# An antibody Fv against a MarR-family regulator

The target is a MarR-family DNA-binding transcriptional regulator from Cytophagales.

Target sequence: MPKEEFNPLALKEQICFPIYATSRLITRLYQPLLDEIGLTYTQYLVMMVLWENDNQKVTEIGNRLFLNTNTLTPLLNKLIQKKLISKQRDESDERAFIVTLSEEGKAMKTSAECIPEKLAQSVDIPLEEVALVKSAMWKFLNSVRD

Starting antibody Fv: VH: QVQLQESGPGLVKPSETLSLTCTVSGFSPSTSAVHWVRQAPGKGLEWLGVIILGEHTYYNTPFTSRLTISVDTSKNQFSLKLSSVTAADTAVYYCARSDDGAMNHWGQGTLVTVSS VL: EIVLTQSPDFQSVTPKEKVTITCRASQSVFKKLHWYQQKPDQSPKLLIKHATESASGIPSRFSGSGSGTDFTLTINSLEAEDAATYYCQQTNGQKHTFGQGTKLEIK

Computed backbone of the complex, before any changes:
Amino acid sequence: MPKEEFNPLALKEQICFPIYATSRLITRLYQPLLDEIGLTYTQYLVMMVLWENDNQKVTEIGNRLFLNTNTLTPLLNKLIQKKLISKQRDESDERAFIVTLSEEGKAMKTSAECIPEKLAQSVDIPLEEVALVKSAMWKFLNSVRD
Amino acid sequence: QVQLQESGPGLVKPSETLSLTCTVSGFSPSTSAVHWVRQAPGKGLEWLGVIILGEHTYYNTPFTSRLTISVDTSKNQFSLKLSSVTAADTAVYYCARSDDGAMNHWGQGTLVTVSS
Amino acid sequence: EIVLTQSPDFQSVTPKEKVTITCRASQSVFKKLHWYQQKPDQSPKLLIKHATESASGIPSRFSGSGSGTDFTLTINSLEAEDAATYYCQQTNGQKHTFGQGTKLEIK
Repeated sequence: MPKEEFNPLALKEQICFPIYATSRLITRLYQPLLDEIGLTYTQYLVMMVLWENDNQKVTEIGNRLFLNTNTLTPLLNKLIQKKLISKQRDESDERAFIVTLSEEGKAMKTSAECIPEKLAQSVDIPLEEVALVKSAMWKFLNSVRD
Repeated sequence: QVQLQESGPGLVKPSETLSLTCTVSGFSPSTSAVHWVRQAPGKGLEWLGVIILGEHTYYNTPFTSRLTISVDTSKNQFSLKLSSVTAADTAVYYCARSDDGAMNHWGQGTLVTVSS
Repeated sequence: EIVLTQSPDFQSVTPKEKVTITCRASQSVFKKLHWYQQKPDQSPKLLIKHATESASGIPSRFSGSGSGTDFTLTINSLEAEDAATYYCQQTNGQKHTFGQGTKLEIK
């Protein structure tokens, strides 16, 4: 027996809306932290990929970040203008471009190391619950990626 | 019903690696957070680090280069390895469980002496 | 790094007295502050979690208060078995810390 009329389009019943809203609001929390090192959130993501492994192909960076070349190229150009990276043709691979950290880009890693902890300190939920959310989001992401 | 038990050698030589095991029961390593905490003789508690859901590790800043925390979920065993030890690493080492930030279950502790 | 400073470091107390221990954080930790009791040669025992919540099986004479940066543990009528060292701990963020401890002794 139904208790009341079910609304399948109610915003609070949607799983995808909390994902969208959380992404937007977390990016906003990053802004004051990233302003101190002069990066946008997407620029910060590119730097993190390179801090893990320098000298990567543009296509490899795009795959790691789920970004196509049309989105990634302007982002890389901005980082080049900031003198944080360079982009060079790979002479051993006909059409590849290699992205490399500058000395300034390498040095910025130290300035950025505090950002994850400061972000974690700004959210009033237990670390165990953050980890559960992270695990669930990666399962969802893996199920929908190509 | 939740239990944690530390084990390992009581004596370690300087410059070597301290290696400890925490065997757990009454909860799954993949569903909780397990911390390592130490206490030098006559001193206070020092948080070393945590592994969360058997996967995500965080270390106290002074230990990030020397400390490794890991888990073998098939054996319900957590491991601590601390490299390049000195006399300053002489302490009682505890493992402890949390589910909401607070460490509500602790092992008995095991004394590790670093002596040349 | 979030530093926790306890006060006092040491106190000699008489049974039945009210005892107050403070913990001050160098920045806000919300209510992510916990209190532990450690008796000689024993493991720490959780007393109060999330600043104000009694852990399971803890006598009602123990209570906690505070949020943000200033926290207090109160023992309302001290018993001889309460002679121990008391620690506060914060769990805000990815790196946790303990206070330096407060030792209570019975006169």

The site runs from target P116 to S135, covering two helical stretches and the loop between them, V123 to P126. Numbering is sequential along each chain and follows no antibody scheme.

Every structure and outcome here is a computed prediction, with no laboratory measurement behind it. Each step makes one replacement in the current lead, initially the starting design, and is compared with that lead.

## CDR-L3 and CDR-H3 at the target's glutamates

Step 1. Upon light-chain Q94L, the complex is predicted to form about as readily. In CDR-L3, Q94 lies against target E117 and A120 and makes a backbone hydrogen bond to E117. Leucine preserves all of this and also reaches target P116, but the extra contact brings no clear benefit. The current lead is unchanged.

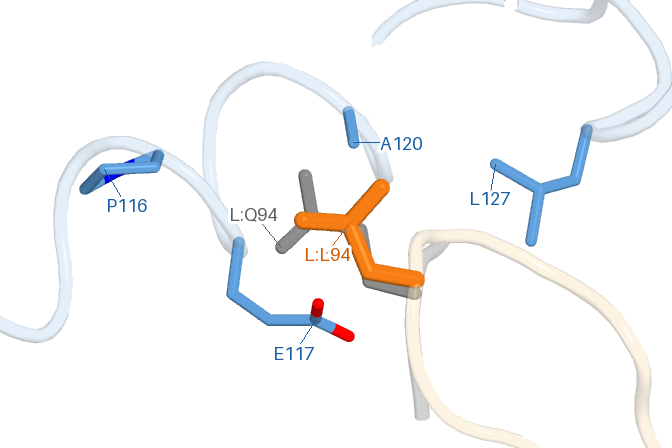
Light-chain Q94L, with the old side chain in gray, the new one in orange, and target P116, E117, A120 and L127 in blue. Here and below, any dashes link polar atoms that lie close in one sampled model; the text counts only contacts that most of the models share.

Step 2. The predicted effect of heavy-chain S98H on binding is strongly detrimental. S98, in CDR-H3, hydrogen-bonds to target E128. The histidine variant cannot be placed reliably on the target, so its contacts are unknown. Plausibly, the ring is too large for a space that suits a small hydroxyl. Serine stays.

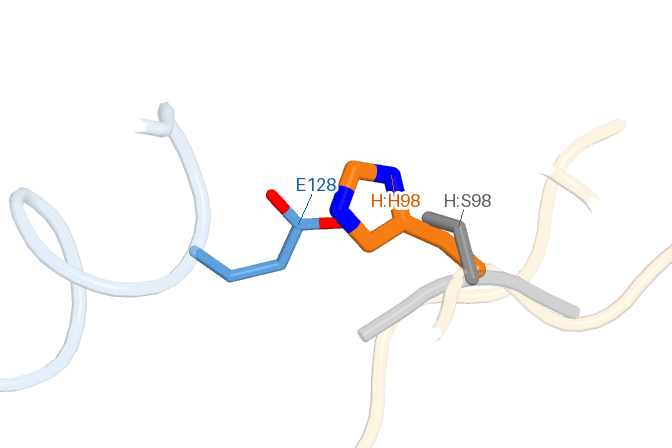
Heavy-chain S98H, overlaid on the earlier design's pose, beside target E128.

Step 3. The replacement is light-chain Q94V, and the modelled hold on the target is looser. Valine keeps the backbone bond to target E117 but trades packing against E117 and A120 for target L127. Heavy-chain I52 also loses contact with target E128. Since leucine is tolerated, valine's short, branched shape is a likelier cause than its hydrophobicity. Glutamine stays.

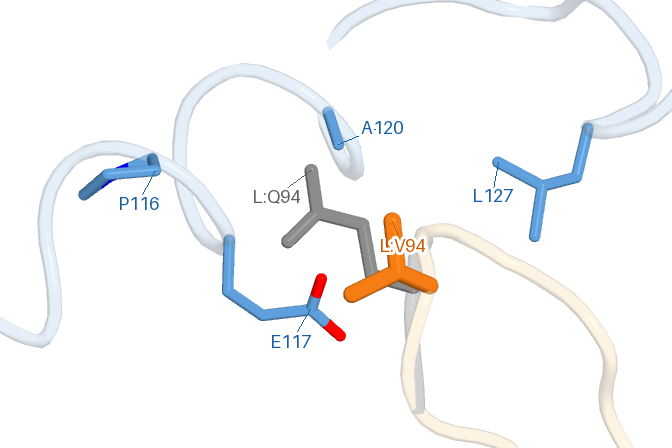
Light-chain Q94V with target P116, E117, A120 and L127.

## CDR-H2 along the helix after the loop

Step 4. Heavy-chain H56F renders the binder more potent in predicted binding. H56 rests against target A131 and K134 and hydrogen-bonds to K134. Phenylalanine gives up that bond, keeps both packing contacts and extends to target S135. A nonpolar ring may suit the alanine methyl and the lysine's hydrocarbon stem better than a polar ring does. This variant becomes the current lead.

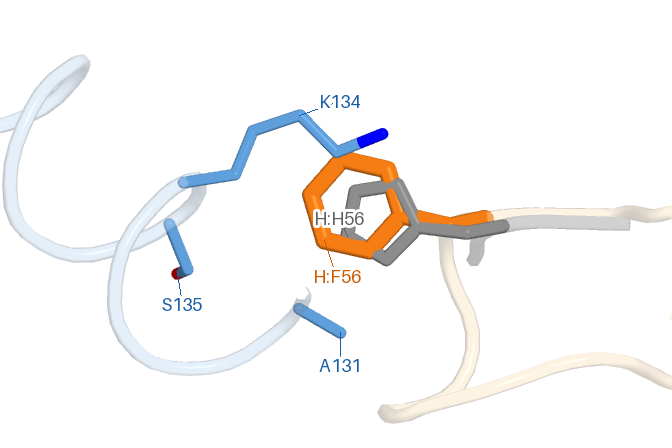
Heavy-chain H56F with target A131, K134 and S135.

## The CDR3 loops on either side of the target loop

Step 5. Consider light-chain N92S, which is expected to worsen binding. N92 sits against target Q121 and hydrogen-bonds to its backbone, whereas serine only grazes target E117 and Q121. The shorter side chain probably cannot span the distance that the amide bridges. Asparagine stays.

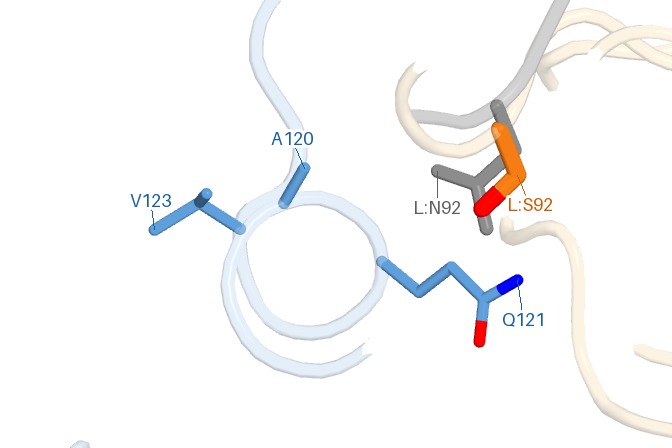
Light-chain N92S with target A120, Q121 and V123.

Step 6. Upon heavy-chain D99N, the modelled complex forms about as readily. Both side chains make only glancing contact with target E128, although light-chain Q94 picks up packing against target E117 in the variant. Removing this peripheral charge seems to matter little, and aspartate stays.

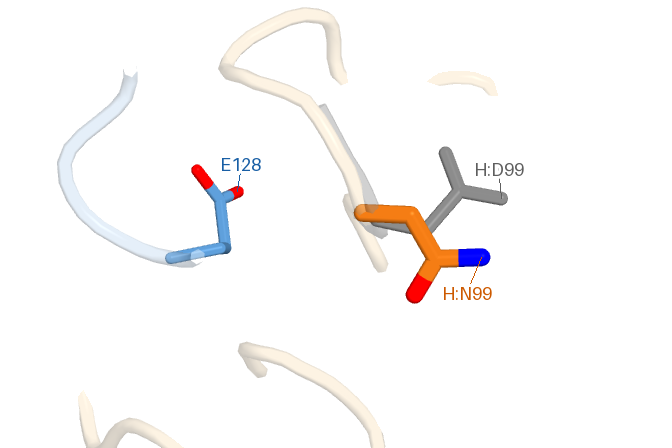
Heavy-chain D99N beside target E128.

Step 7. The computed effect of light-chain N92Y on binding is severely detrimental. Asparagine bonds to the backbone of target Q121, while the tyrosine variant yields no dependable structure to inspect. Taken with serine, this suggests a position that needs a polar group of just the amide's reach. The replacement is dropped.

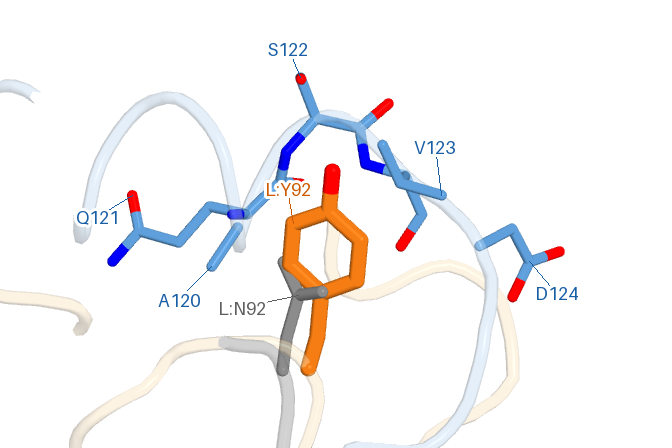
Light-chain N92Y, overlaid on the earlier design's pose, with target A120 through D124.

Step 8. With light-chain K95H, the predicted hold is neither appreciably tighter nor looser. K95 lies against target E117 and bonds to it through the backbone. Histidine retains both interactions and adds a side-chain hydrogen bond, which may merely offset the loss of a positive charge near the glutamate. Lysine stays.

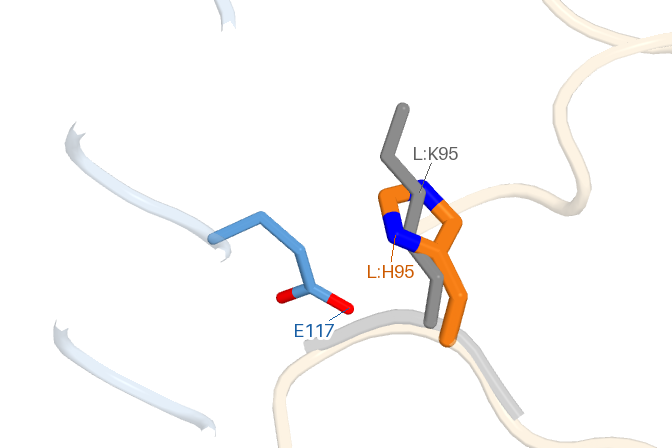
Light-chain K95H beside target E117.

Step 9. Heavy-chain D100L is predicted to make the binder more potent at binding the target. D100 only brushes target P126 and E128. Leucine settles against target P126 and E129 and makes a backbone hydrogen bond to E128. The gain plausibly comes from covering the proline and removing a negative charge from an acidic neighborhood, even though heavy-chain D99 now sits close to the like-charged target E128. This variant becomes the current lead.

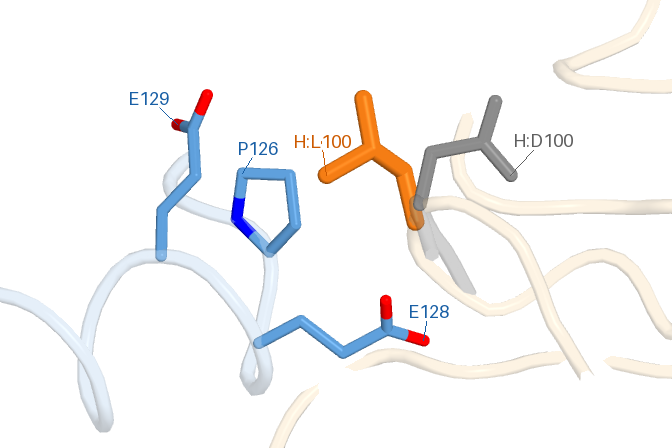
Heavy-chain D100L with target P126, E128 and E129.

Step 10. Consider light-chain Q94Y, which leaves predicted binding about the same. In the current lead, Q94 touches target A120 and makes its backbone bond to E117. Tyrosine loses that bond but spreads across target P116, E117, A120 and L127, while light-chain K95 gains a salt bridge to E117. The gains and the loss may cancel. Glutamine stays.

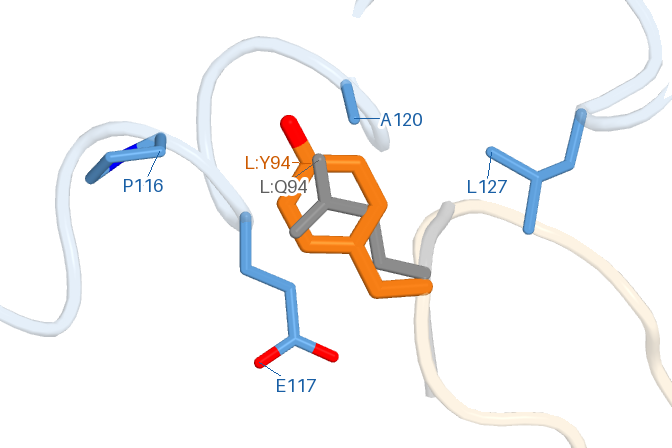
Light-chain Q94Y with target P116, E117, A120 and L127.

Step 11. Upon heavy-chain L100Y, the complex is expected to form less readily. Like leucine, tyrosine meets target P126 and E129 and bonds through its backbone to E128. Heavy-chain D99 even loses its close approach to target E128, so the contacts do not explain the decline. Leucine stays.

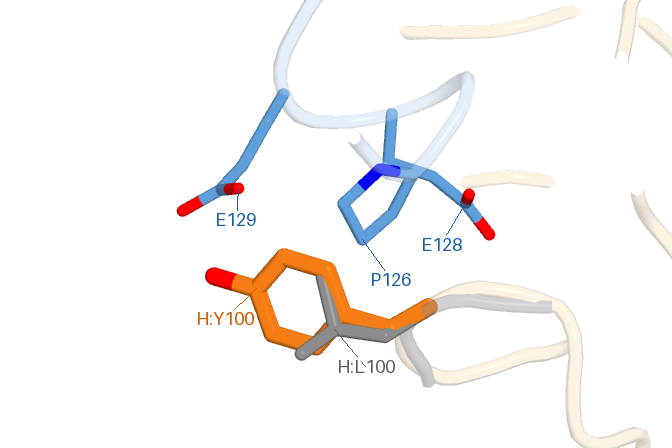
Heavy-chain L100Y with target P126, E128 and E129.

## The light chain from target E117 to L127

Step 12. The modelled effect of light-chain G93M on binding is highly detrimental. G93 skims target E117, A120, Q121 and L127, and the methionine variant has no trustworthy bound arrangement. Glycine probably lets CDR-L3 approach closely or adopt a shape that other residues resist. Faint contact therefore need not mean spare room. Glycine stays.

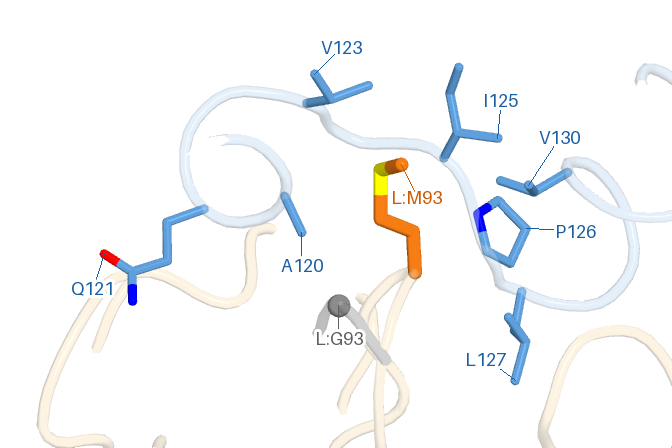
Light-chain G93M with nearby target residues, including A120, Q121, V123 and L127.

Step 13. The replacement is light-chain K95N, and the computed hold is about the same. Asparagine loses lysine's packing against target E117 but keeps the backbone hydrogen bond. Together with histidine, this suggests that the main chain does most of the work here. The current lead is unchanged.

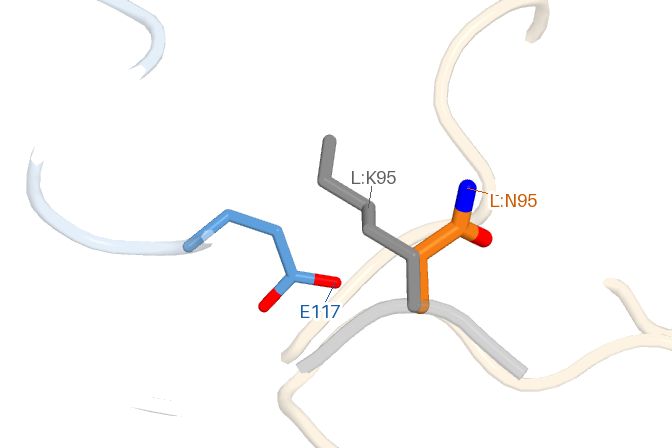
Light-chain K95N beside target E117.

Step 14. Light-chain F30H renders the binder less potent in modelled binding. In CDR-L1, F30 lies across target S122, V123 and D124. Histidine keeps only the D124 packing and adds a hydrogen bond to the backbone of target Q121. Broad coverage of the loop appears to be worth more than the new bond. Phenylalanine stays.

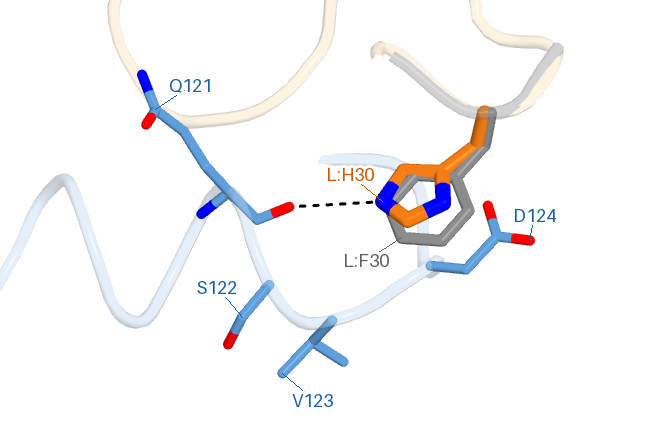
Light-chain F30H with target Q121, S122, V123 and D124.

Step 15. Consider light-chain H96F, which is predicted to improve binding. H96, in CDR-L3, hardly reaches target L127, whereas phenylalanine packs against it. Heavy-chain I52 and Y58 also contact this leucine, so the nonpolar ring likely extends a hydrophobic enclosure shared by both chains. This variant becomes the current lead.

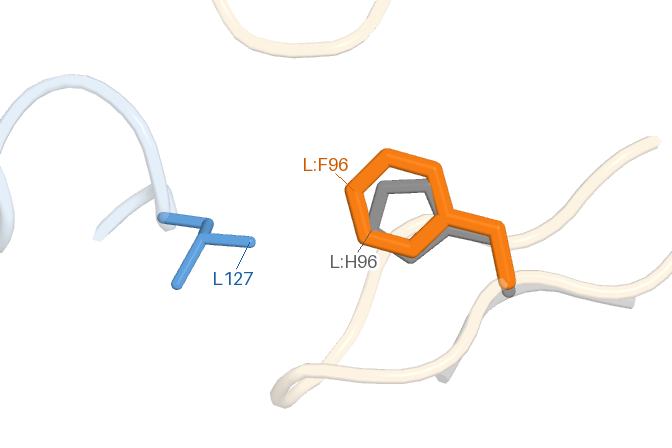
Light-chain H96F beside target L127.

Step 16. Upon light-chain K95P, the complex is predicted to form far less readily. Lysine's backbone bond and packing with target E117 disappear, and proline makes no consistent contact. Light-chain I2 loses target Q121, and light-chain Q94 shifts from target A120 to L127. Proline lacks the backbone NH that lysine, histidine and asparagine share, and its ring may also distort the loop. Lysine stays.

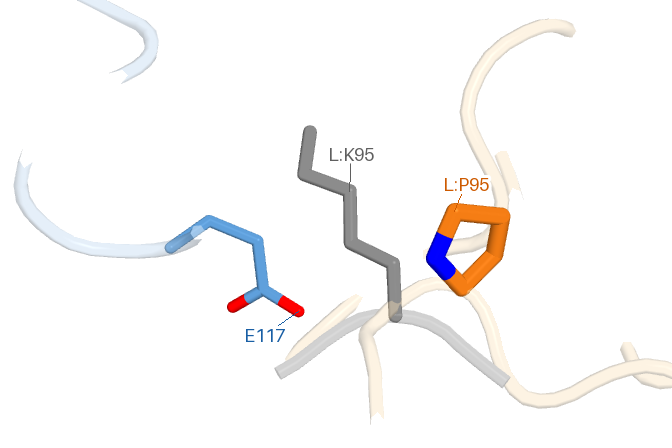
Light-chain K95P beside target E117.

## The whole interface

The best design of the series carries heavy-chain H56F, heavy-chain D100L and light-chain H96F. Its predicted binding is far better than that of the starting design, and its interface is modelled with confidence.

Final sequence: VH: QVQLQESGPGLVKPSETLSLTCTVSGFSPSTSAVHWVRQAPGKGLEWLGVIILGEFTYYNTPFTSRLTISVDTSKNQFSLKLSSVTAADTAVYYCARSDLGAMNHWGQGTLVTVSS VL: EIVLTQSPDFQSVTPKEKVTITCRASQSVFKKLHWYQQKPDQSPKLLIKHATESASGIPSRFSGSGSGTDFTLTINSLEAEDAATYYCQQTNGQKFTFGQGTKLEIK

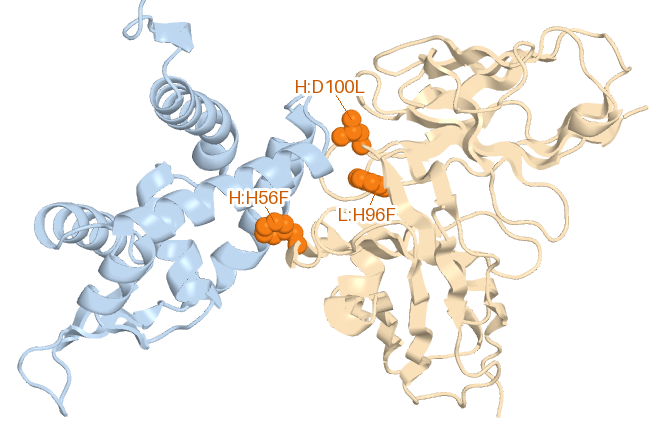
The whole final complex, with the target in pale blue, the binder in pale orange, and side chains that differ from the start as orange spheres.

The predictions favor nonpolar side chains along the target loop and the helix that follows it. Phenylalanine is preferred to histidine at light-chain 30 over target S122 to D124, at light-chain 96 against target L127, and at heavy-chain 56 along target A131, K134 and S135. At heavy-chain 100, beside target P126 and E129, leucine is preferred to both aspartate and tyrosine.

They also favor keeping compact polar anchors: heavy-chain S98 at target E128, light-chain N92 at the backbone of target Q121, and a backbone NH at light-chain 95 for target E117. There is more freedom at light-chain 94 (glutamine, leucine or tyrosine), light-chain 95 (lysine, histidine or asparagine) and heavy-chain 99 (aspartate or asparagine, compared only before D100L).

The largest predicted penalties come from added bulk at heavy-chain 98 or light-chain 92, replacing the glycine at light-chain 93 with methionine, and proline at light-chain 95. Serine at light-chain 92 and valine at light-chain 94 are also disfavored, though less severely.